A nanobody against a Luteolibacter nucleotidyltransferase domain

The surface our binder covers is a mixed one, with acidic side chains on strands, aromatic rings on helices and loops, and an arginine on a loop. It belongs to a nucleotidyltransferase domain-containing protein from Luteolibacter. Nothing here is measured in the laboratory: every structure and every effect on binding is a computed prediction.

The target sequence is: MNALFSIHADEIARLCEKHGVLKLSAFGSSVREDFDPETSDVDVIAVFNSTREPGYADRYLDLALSLEQLFGRAVDLLTPGSIRNPHFASTLAQEAVSIYESQDHQAA

The starting nanobody is: QVQLVESGGGLVQPGGRLRLSCAASGFTLSLFLYQWYRQSPGTERELVAAIMRSGSYRDYGDSVKGRFTISRDNAKTTVYLEMNSLKPEDTATYYCSAEDPIAEYWGRGTQVTVSS

Backbone model:
């Protein structure tokens, strides 16, 4: 696991719990050899417990901004519902690495 | 309001080339994925190519692989489709699409016609 995620594991967990995230996974350069600690974006995908209530967009934006502040770089925050391209979905399934899972999600 | 504006379509002979552009503006949330789709009358809309803003992902539909290249210029918030070795079956309206985490956005399309 990239040190960026392990160093911040407690704060990642706090942010995910605060915003109702069941699972957070990283993909892209942050889970590959080509990650540049100075310049690379962080790509993550979050499973939210709900995306249909009126406050979802605010929870999403707040989480994305908080992660950018935490990591000190741009963060692309995706959700499974935003992924409509089946080839992209397959790539994520092969590449993504879990960096947070809620206790409820793990117990299921 | 998010706007996607396609350009670069036109009439070209078989074996020719075109370059499509899609300029994005008016977004508040980051547009993380850009796509090109195409559609001929009476058919379903077909994915042509996709690219992430970050560069972590790039892919192509089977029918265009090896002939088309998607690229992006993040400073201009513009995505390109280089179309080479064009065939009559590439004739379609080409649509730019972009996604943020809560919605997808579509351009109005640009016509590409490949005819001898």
């Amino acid at each position: 696991m990239n040190a960026l995620f392990s160093i911040h594991a407690d704060e990642i967990a706090r942010l995910c719990e605060k915003h109702g995230v069941l699972k957070l996974s990283a993909f892209g350069s942050s889970v590959r050899e080509d990650f540049d600690p100075e310049t690379s974006d962080v790509d993550v995908i979050a499973v939210f417990n709900s995306t249909r209530e009126p406050g979802y967009a605010d929870r999403y934006l707040d989480l994305a901004l908080s992660l950018e502040q935490l990591f000190g770089r741009a963060v692309d925050l995706l959700t499974p519902g935003s992924i409509r391209n089946p080839h992209f979905a397959s790539t994520l399934a092969q590449e993504a690495v879990s960096i947070y899972e809620s206790q409820d999600h793990q117990a299921a | 309001q998010v706007q996607l504006v396609e350009s670069g379509g036109g009439l070209v002979q078989p074996g020719g080339r075109l370059r499509l552009s899609c300029a994005a503006s008016g977004f508040t949330l980051s547009l993380f994925l850009y796509q090109w789709y195409r559609q001929s009358p009476g058919t379903e809309r077909e994915l042509v190519a996709a690219i992430m803003r970050s560069g972590s992902y790039r892919d192509y539909g089977d029918s265009v692989k090896g002939r088309f290249t998607i690229s992006r210029d993040n400073a201009k918030t513009t995505v390109y489709l280089e179309m080479n070795s064009l065939k009559p079956e590439d004739t379609a309206t080409y649509y730019c699409s972009a996604e943020d985490p809560i919605a997808e956005y579509w351009g109005r399309g640009t016509q590409v016609t490949v005819s001898s």

Numbering is sequential along each chain and follows no antibody scheme. Initially, the binder's CDR1 loop lies against target Leu78, Ser82 and Phe88. CDR2 reaches from target Asp43 and Asp76 across to His87, Phe88 and Thr91, while CDR3 meets target Tyr56, Tyr60 and Arg84. Each round makes its swaps together on the best design so far and is compared with that design.

Round one makes p.Met52Tyr, p.Arg53Asn and p.Ser54Tyr, and is predicted to weaken binding. In the original CDR2, Met52 rests against target Phe27 and Phe88, Arg53 forms a salt bridge with target Asp76, and Ser54 hydrogen-bonds to target Asp43. The variant cannot be placed reliably, so its contacts are unknown. The added rings may crowd this loop.

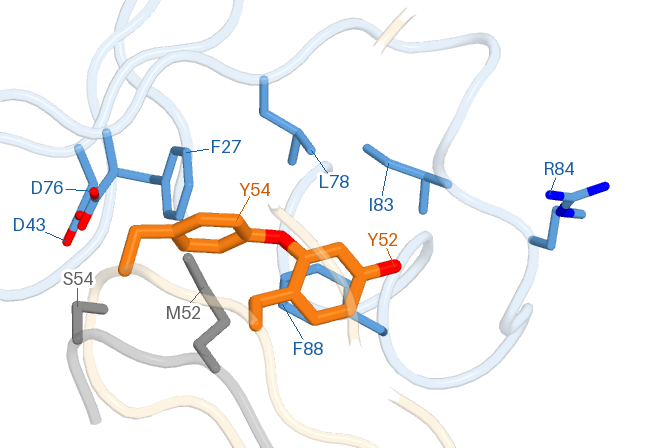
The swaps p.Met52Tyr and p.Ser54Tyr near target Phe27, Asp43 and Phe88, with old side chains gray, new ones orange and target residues blue. Here and below, any dashes link polar atoms that lie close in one sampled model; the text follows the consensus of the predictions, so the two can differ.

With p.Ser30Phe, p.Phe32Gln and p.Met52Tyr, round two is less likely to bind, by the model. The binder's Ser30 only grazes target Asp76, but its Phe32 covers target Leu78 and Ser82, a job polar glutamine may do poorly. Again the pose is uncertain. Tyrosine at 52 is common to both setbacks, though never tested alone.

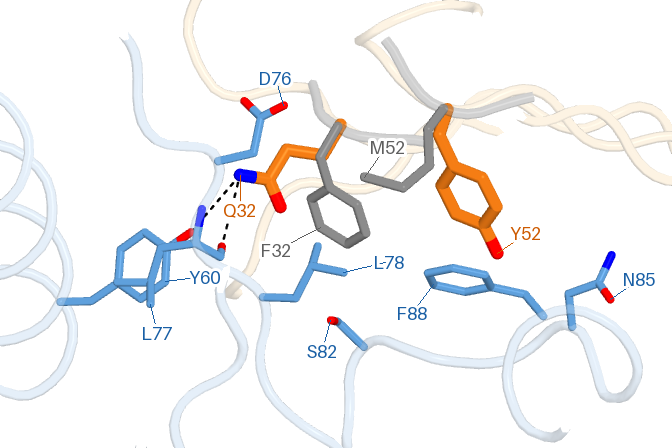
The swaps p.Met52Tyr and p.Phe32Gln beside target Leu78, Ser82 and Phe88.

Round three brings p.Ser54Thr, p.Tyr57Val and p.Pro101Met, and predicted binding weakens. The binder's Tyr57 lies against target Phe88 and Thr91 and hydrogen-bonds to the Phe88 backbone, and valine has neither its reach nor its hydroxyl. The swaps also alter the residues meeting target Asp43 and Tyr60, and no dependable pose tells us which matters.

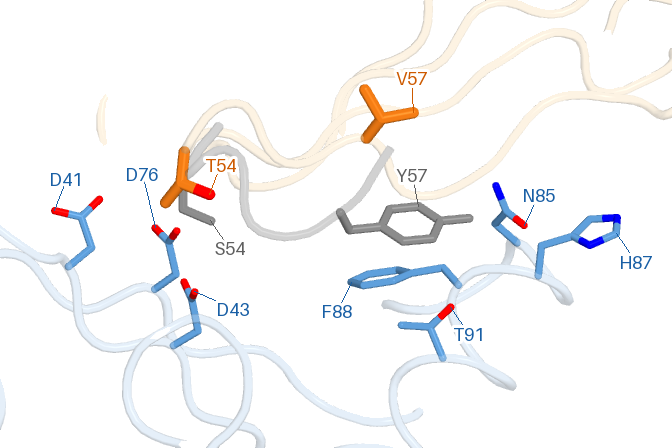
The swaps p.Ser54Thr and p.Tyr57Val, overlaid on the earlier pose, near target Asp43, Phe88 and Thr91.

In round four, p.Met52Val, p.Asp59Phe and p.Ala103Leu are predicted to strengthen binding. The pose shifts, and the binder's residue 52 leaves target Phe27 and Phe88 for Asp76 and Leu78. Where the binder's Asp59 met only target His87, Phe59 also reaches Phe88 and Thr91, plausibly a better match for that aromatic helix. Residue 103 has no lasting contact before or after.

Elsewhere, binder Leu47 gains target Asn85 and Phe88, and binder Phe32 gains target Tyr60, although the hydrogen bonds to Asp43 from binder Ser54 and to Phe88 from binder Tyr57 go. All three swaps carry forward.

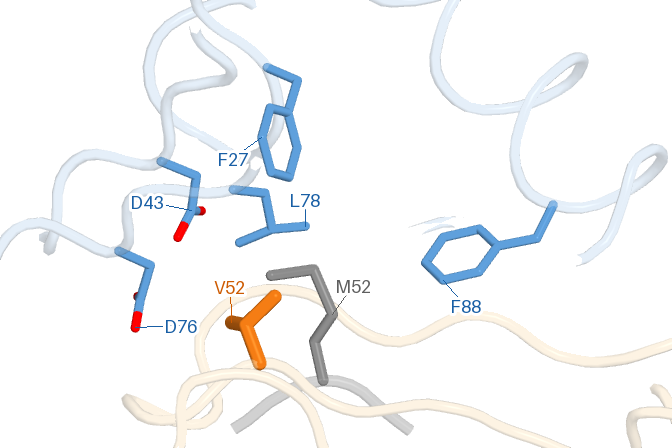
The swap p.Met52Val among target Phe27, Asp76, Leu78 and Phe88.

Round five tries p.Leu29Phe, p.Val52Leu and p.Phe59Asp, and the model finds it less likely to bind. The pose shifts, restoring the hydrogen bonds just lost. Binder Phe29 picks up target Leu61 and binder Leu52 moves to target Phe27 and Phe88, but Asp59 keeps only target His87. Binder Leu47 and Ala50 also leave Phe88, suggesting that covering this ring matters more than those bonds.

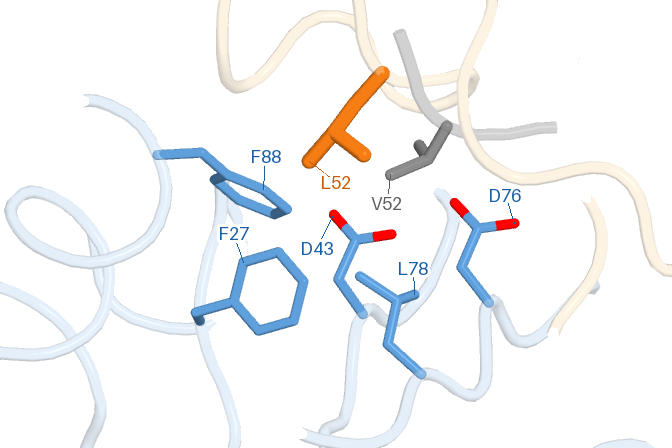
The swap p.Val52Leu among target Phe27, Asp76, Leu78 and Phe88.

Round six combines p.Val52Met, p.Phe59Asp and p.Ile102Val, and is predicted to weaken binding greatly. The binder's Met52 touches more than valine did, adding target Phe27 and Phe88. Yet its Asp59 scarcely reaches the helix, its residue 102 loses target Ala57, and its Leu47 and Ala50 again leave Phe88. Extra contact at 52 apparently cannot compensate.

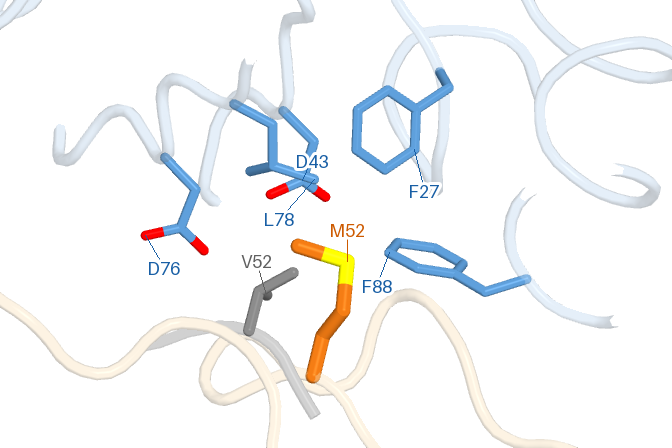
The swap p.Val52Met among target Phe27, Asp76, Leu78 and Phe88.

After p.Leu33Asp, p.Val52Lys and p.Phe59Met in round seven, the design is far less likely to bind, by the model. No trustworthy pose emerges. Charges replace binder Leu33, next to target Phe88, and binder Val52, next to target Leu78. Burying them would probably be costly, and position 59 loses its ring besides.

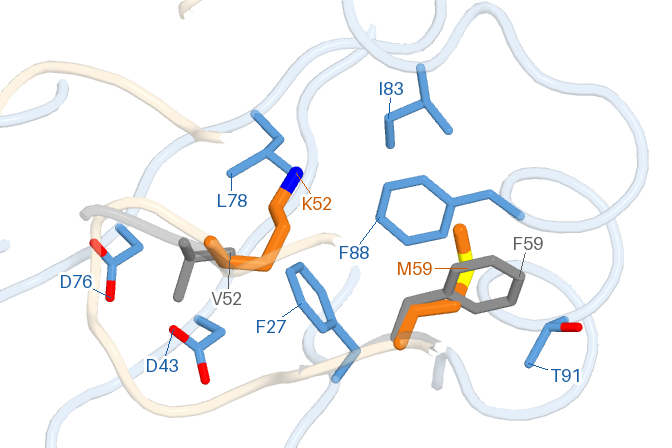
The swaps p.Phe59Met and p.Val52Lys, overlaid on the earlier pose, near target Asp76, Leu78 and Phe88.

For round eight the swaps are p.Phe32Lys, p.Phe59Leu and p.Ile102Val, and predicted binding falls sharply. The placement is unresolved. The binder gives up the ring touching target Tyr60, Leu78 and Ser82, and the ring on the Phe88 helix, while shortening the side chain at target Ala57. Lost nonpolar surface is a reasonable explanation.

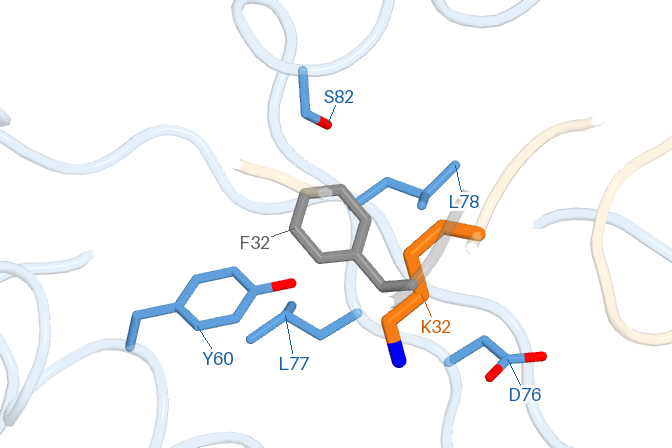
The swap p.Phe32Lys beside target Tyr60, Leu78 and Ser82.

Round nine introduces p.Val52Arg, p.Ser54Arg and p.Ser56Lys, which are predicted to weaken binding severely. Positive charge might seem ideal opposite target Asp41, Asp43 and Asp76. But the binder's Ser54 and Ser56 already hydrogen-bond to those aspartates at close range, and long side chains may not fit. The model offers no firm pose to check this against.

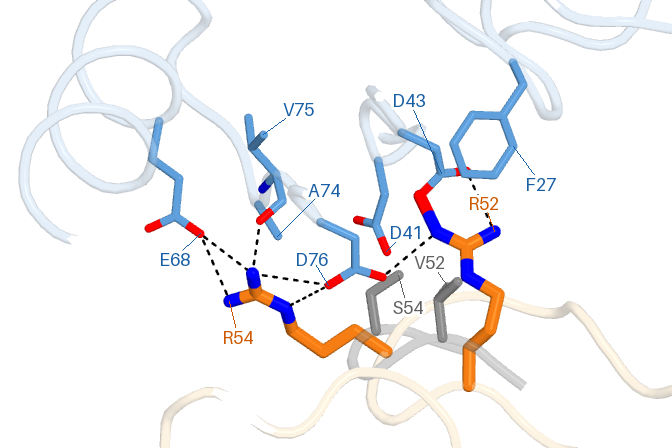
The swaps p.Ser54Arg and p.Val52Arg near target Asp41, Asp43 and Asp76.

With p.Leu33Ile, p.Arg53Ser and p.Tyr57Arg, round ten is much less likely to bind, by the model, and its pose is undetermined. The binder's Leu33 touches target Phe88, and its Arg53 pairs with target Glu68 and Asp76. Its Tyr57 now nestles among target Phe27, Gly28, Phe88 and Leu92, a largely nonpolar site that may suit arginine poorly.

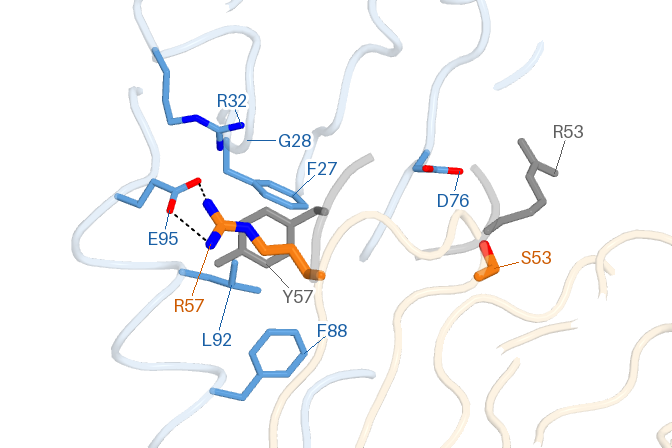
The swaps p.Tyr57Arg and p.Arg53Ser near target Phe27, Asp76, Phe88 and Leu92.

Round eleven makes p.Leu33Val, p.Arg53Ile and p.Pro101Glu, and the model rates it more likely to bind. The pose shifts again. Binder residue 33 moves from target Phe88 to Leu78 and Ser82, and Ile53 trades the arginine's salt bridges for contact with Leu78, so those bridges appear dispensable.

Where the binder's Pro101 touched target Tyr60, Glu101 lies against target Thr51, Tyr56 and Thr79. It hydrogen-bonds to Thr79 and the Gly81 backbone, and its own backbone bonds to target Arg84, which proline, lacking an amide hydrogen, is less equipped to do. Binder Asp100 also bonds to Arg84, and binder Tyr37 to target Asn85, while contacts with target Tyr60 and Ala57 fall away. This network may explain the gain, though no swap is isolated. All three stay.

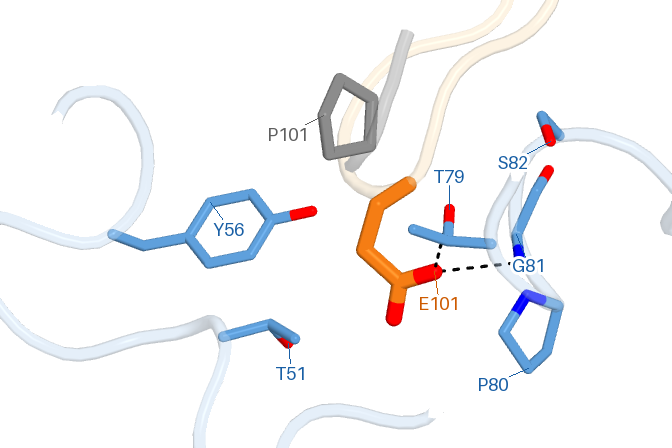
The swap p.Pro101Glu, with the old binder overlaid on the new pose, near target Tyr56, Thr79 and Gly81.

In round twelve, p.Leu31Glu, p.Phe59Ile and p.Glu99Pro are predicted to weaken binding substantially. Binder residue 31 loses its faint touch on target Tyr60 and Leu61, and Ile59 no longer reaches target His87. Pro99 keeps target Ser82 but forfeits the glutamate's salt bridge and backbone hydrogen bond with Arg84. New contacts elsewhere, including binder Val33 with target Phe88, evidently fall short.

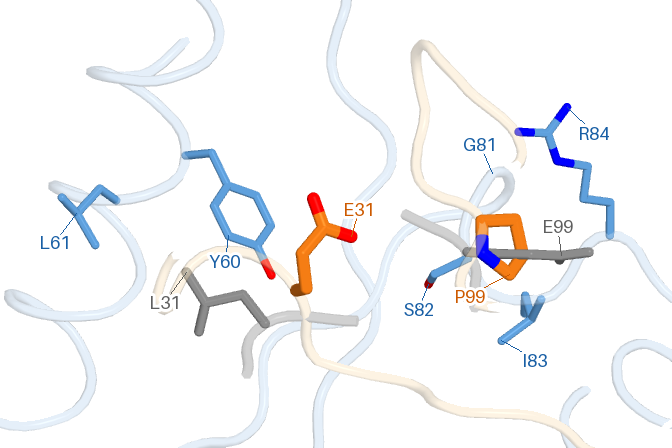
The swaps p.Glu99Pro and p.Leu31Glu near target Tyr60, Leu61, Ser82 and Arg84.

Round thirteen carries p.Val52Asn, p.Ser54Arg and p.Asp100Gln, and is far less likely to bind, by the model. The new contacts look attractive: binder Asn52 hydrogen-bonds to target Asp43 and Asp76, and binder Arg54 pairs with target Glu68. However, target Phe27 loses residue 52, Asp41 loses residue 54, Asp76 loses binder Ser56, and Arg84 loses the backbone bond from residue 100. The new polar pairs seem a poor exchange.

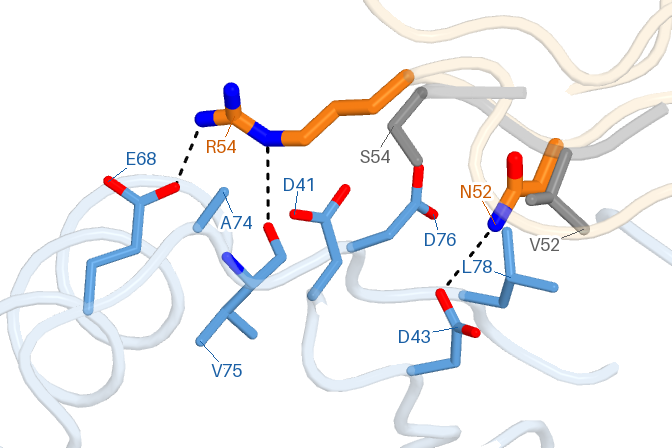
The swaps p.Ser54Arg and p.Val52Asn near target Asp43, Glu68 and Asp76.

Round fourteen tests p.Gly55Ser, p.Ser56Gly and p.Phe59Trp, and predicted binding is much weaker, with no settled pose. The binder's Gly55 only brushes target Asp76, but glycine at 56 removes the hydroxyl serving Asp43 and Asp76. Tryptophan may also be too large for the site at target His87, Phe88 and Thr91.

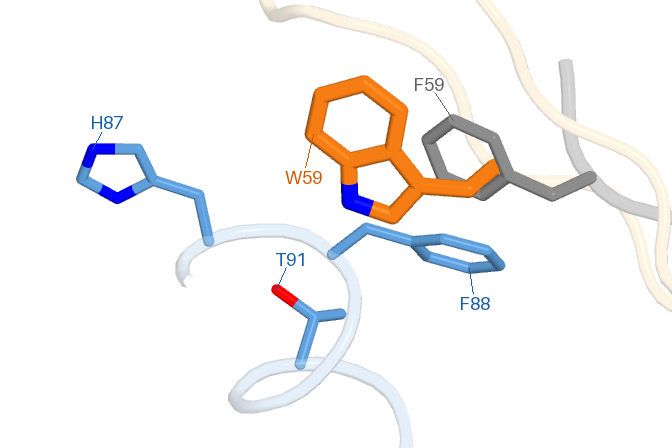
The swap p.Phe59Trp beside target His87, Phe88 and Thr91.

The swaps of round fifteen, p.Tyr57Arg, p.Glu99Tyr and p.Glu101Val, are predicted to weaken binding markedly. They remove the binder tyrosine that now hydrogen-bonds to target Glu95, along with the glutamates engaging target Arg84 and Thr79. With several likely anchors gone and the pose in doubt, we cannot apportion the loss.

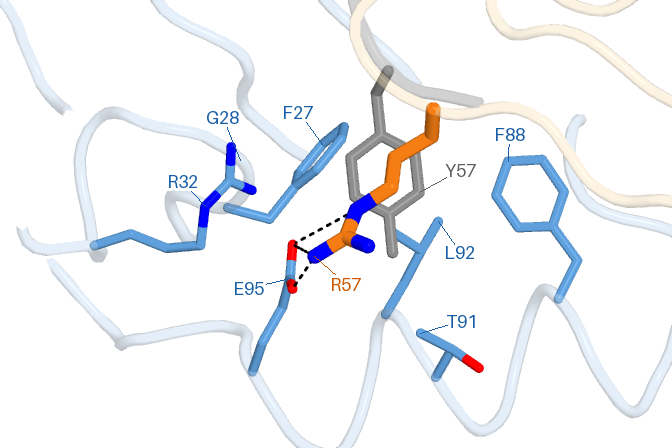
The swap p.Tyr57Arg near target Phe27, Leu92 and Glu95.

Round sixteen applies p.Val52Ser, p.Phe59Asp and p.Glu101Pro, leaving a design much less likely to bind, by the model. It has no convincing placement. Serine offers little nonpolar surface to target Phe27 and Leu78, and the two reversions presumably undo the binder's cover of Phe88 and its bonds around Thr79.

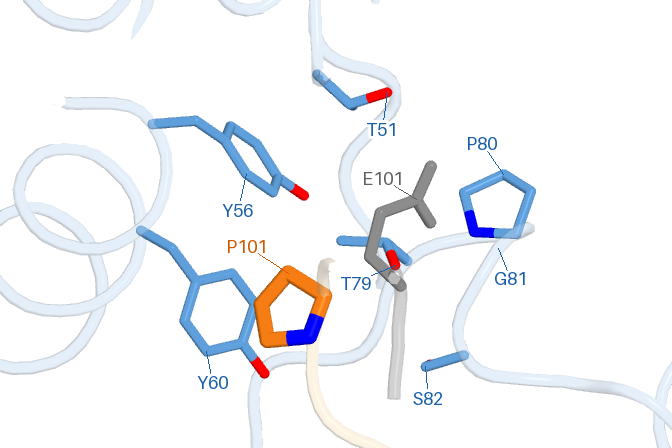
The swap p.Glu101Pro near target Tyr56, Thr79 and Gly81.

In round seventeen we have p.Ser54Lys, p.Gly55Arg and p.Tyr57Ser, and a steep drop in predicted binding. Long basic side chains again replace small ones facing target Asp41 and Asp76, while the binder loses its ring beside target Phe27 and Leu92. Crowding and an emptied site are both plausible, but the pose is too uncertain to say.

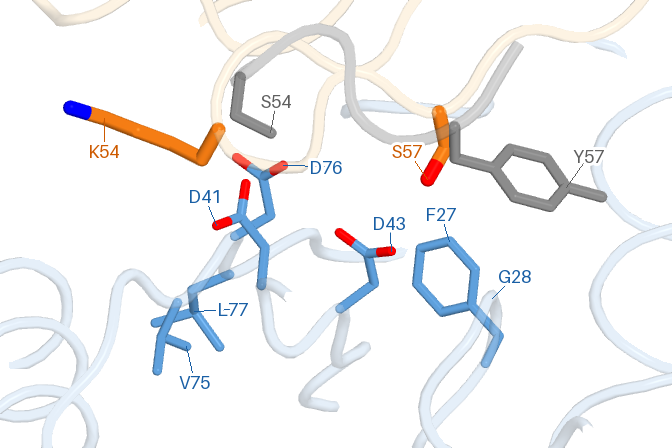
The swaps p.Tyr57Ser and p.Ser54Lys, overlaid on the earlier pose, near target Phe27, Asp41 and Asp76.

Round eighteen, with p.Val33Gln, p.Ser56Arg and p.Glu99Asp, is predicted to weaken binding considerably. The model cannot locate this variant with confidence. Glutamine puts a polar group by target Leu78, and arginine replaces the serine fitted against the target's aspartates. Aspartate at 99 keeps the charge but may be too short to engage target Arg84 as before.

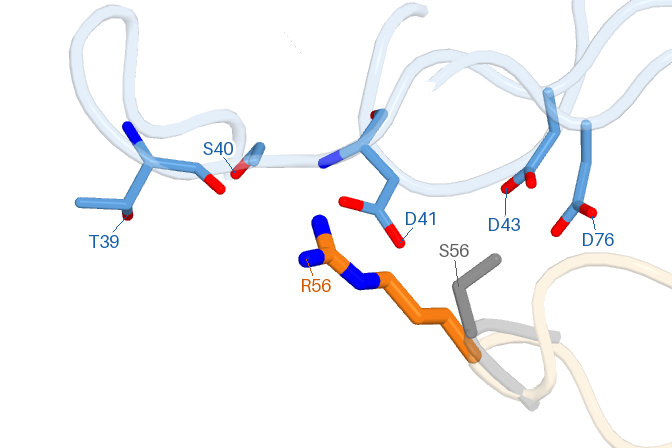
The swap p.Ser56Arg, overlaid on the earlier pose, near target Asp41, Asp43 and Asp76.

Round nineteen makes p.Leu29Phe, p.Tyr34Met and p.Gln35Tyr, and is predicted to strengthen binding. Binder positions 29 and 34 have no lasting target contact before or after. Gln35 only skimmed target Ser82 and Asn85, whereas Tyr35 hydrogen-bonds to the Ser82 backbone and leans on Phe88, making it the likeliest contributor. Binder Leu31 gains target Leu61, and the backbone of binder Ile102 bonds to target Arg84, although binder Glu99 loses its salt bridge there. These swaps are kept.

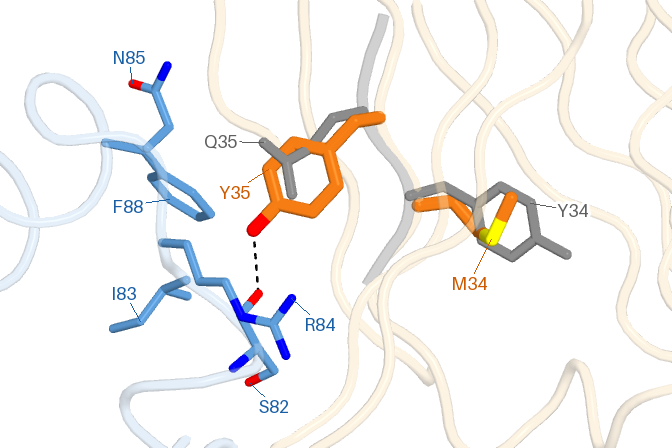
The swaps p.Gln35Tyr and p.Tyr34Met near target Ser82, Asn85 and Phe88.

That design is the best overall, combining rounds four, eleven and nineteen. Its interface is modelled with confidence, and it is predicted to bind far more strongly than the start.

Its sequence is: QVQLVESGGGLVQPGGRLRLSCAASGFTFSLFVMYWYRQSPGTERELVAAIVISGSYRFYGDSVKGRFTISRDNAKTTVYLEMNSLKPEDTATYYCSAEDEILEYWGRGTQVTVSS

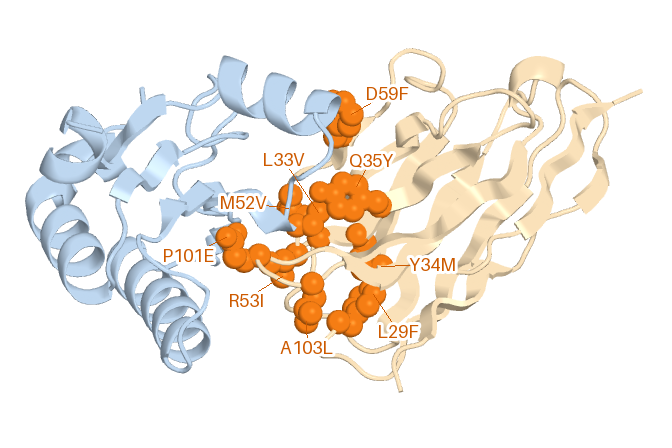
The whole final complex, with the target pale blue, the binder pale orange and side chains that differ from the start as orange spheres.

So what does this target want? Bearing in mind that swaps always come in groups, the predictions favor aromatic cover around target Phe88, from binder Tyr35, Tyr57 and Phe59, and compact valines at binder positions 33 and 52 against target Leu78. At the target's Asp41, Asp43 and Asp76, they favor small hydrogen-bond donors, the binder's Ser54 and Ser56. In CDR3 they favor Glu101 bonding to target Thr79 and Gly81, with the backbone from 100 to 103 holding target Arg84, supported by binder Glu99 and Glu104.

The predictions argue against long basic side chains at binder positions 52 and 54 to 57, despite the acidic patch nearby. They also disfavor polar residues at 33 or 52, and giving up the phenyl ring at 59. On this surface, a close fit appears to count for more than an added salt bridge.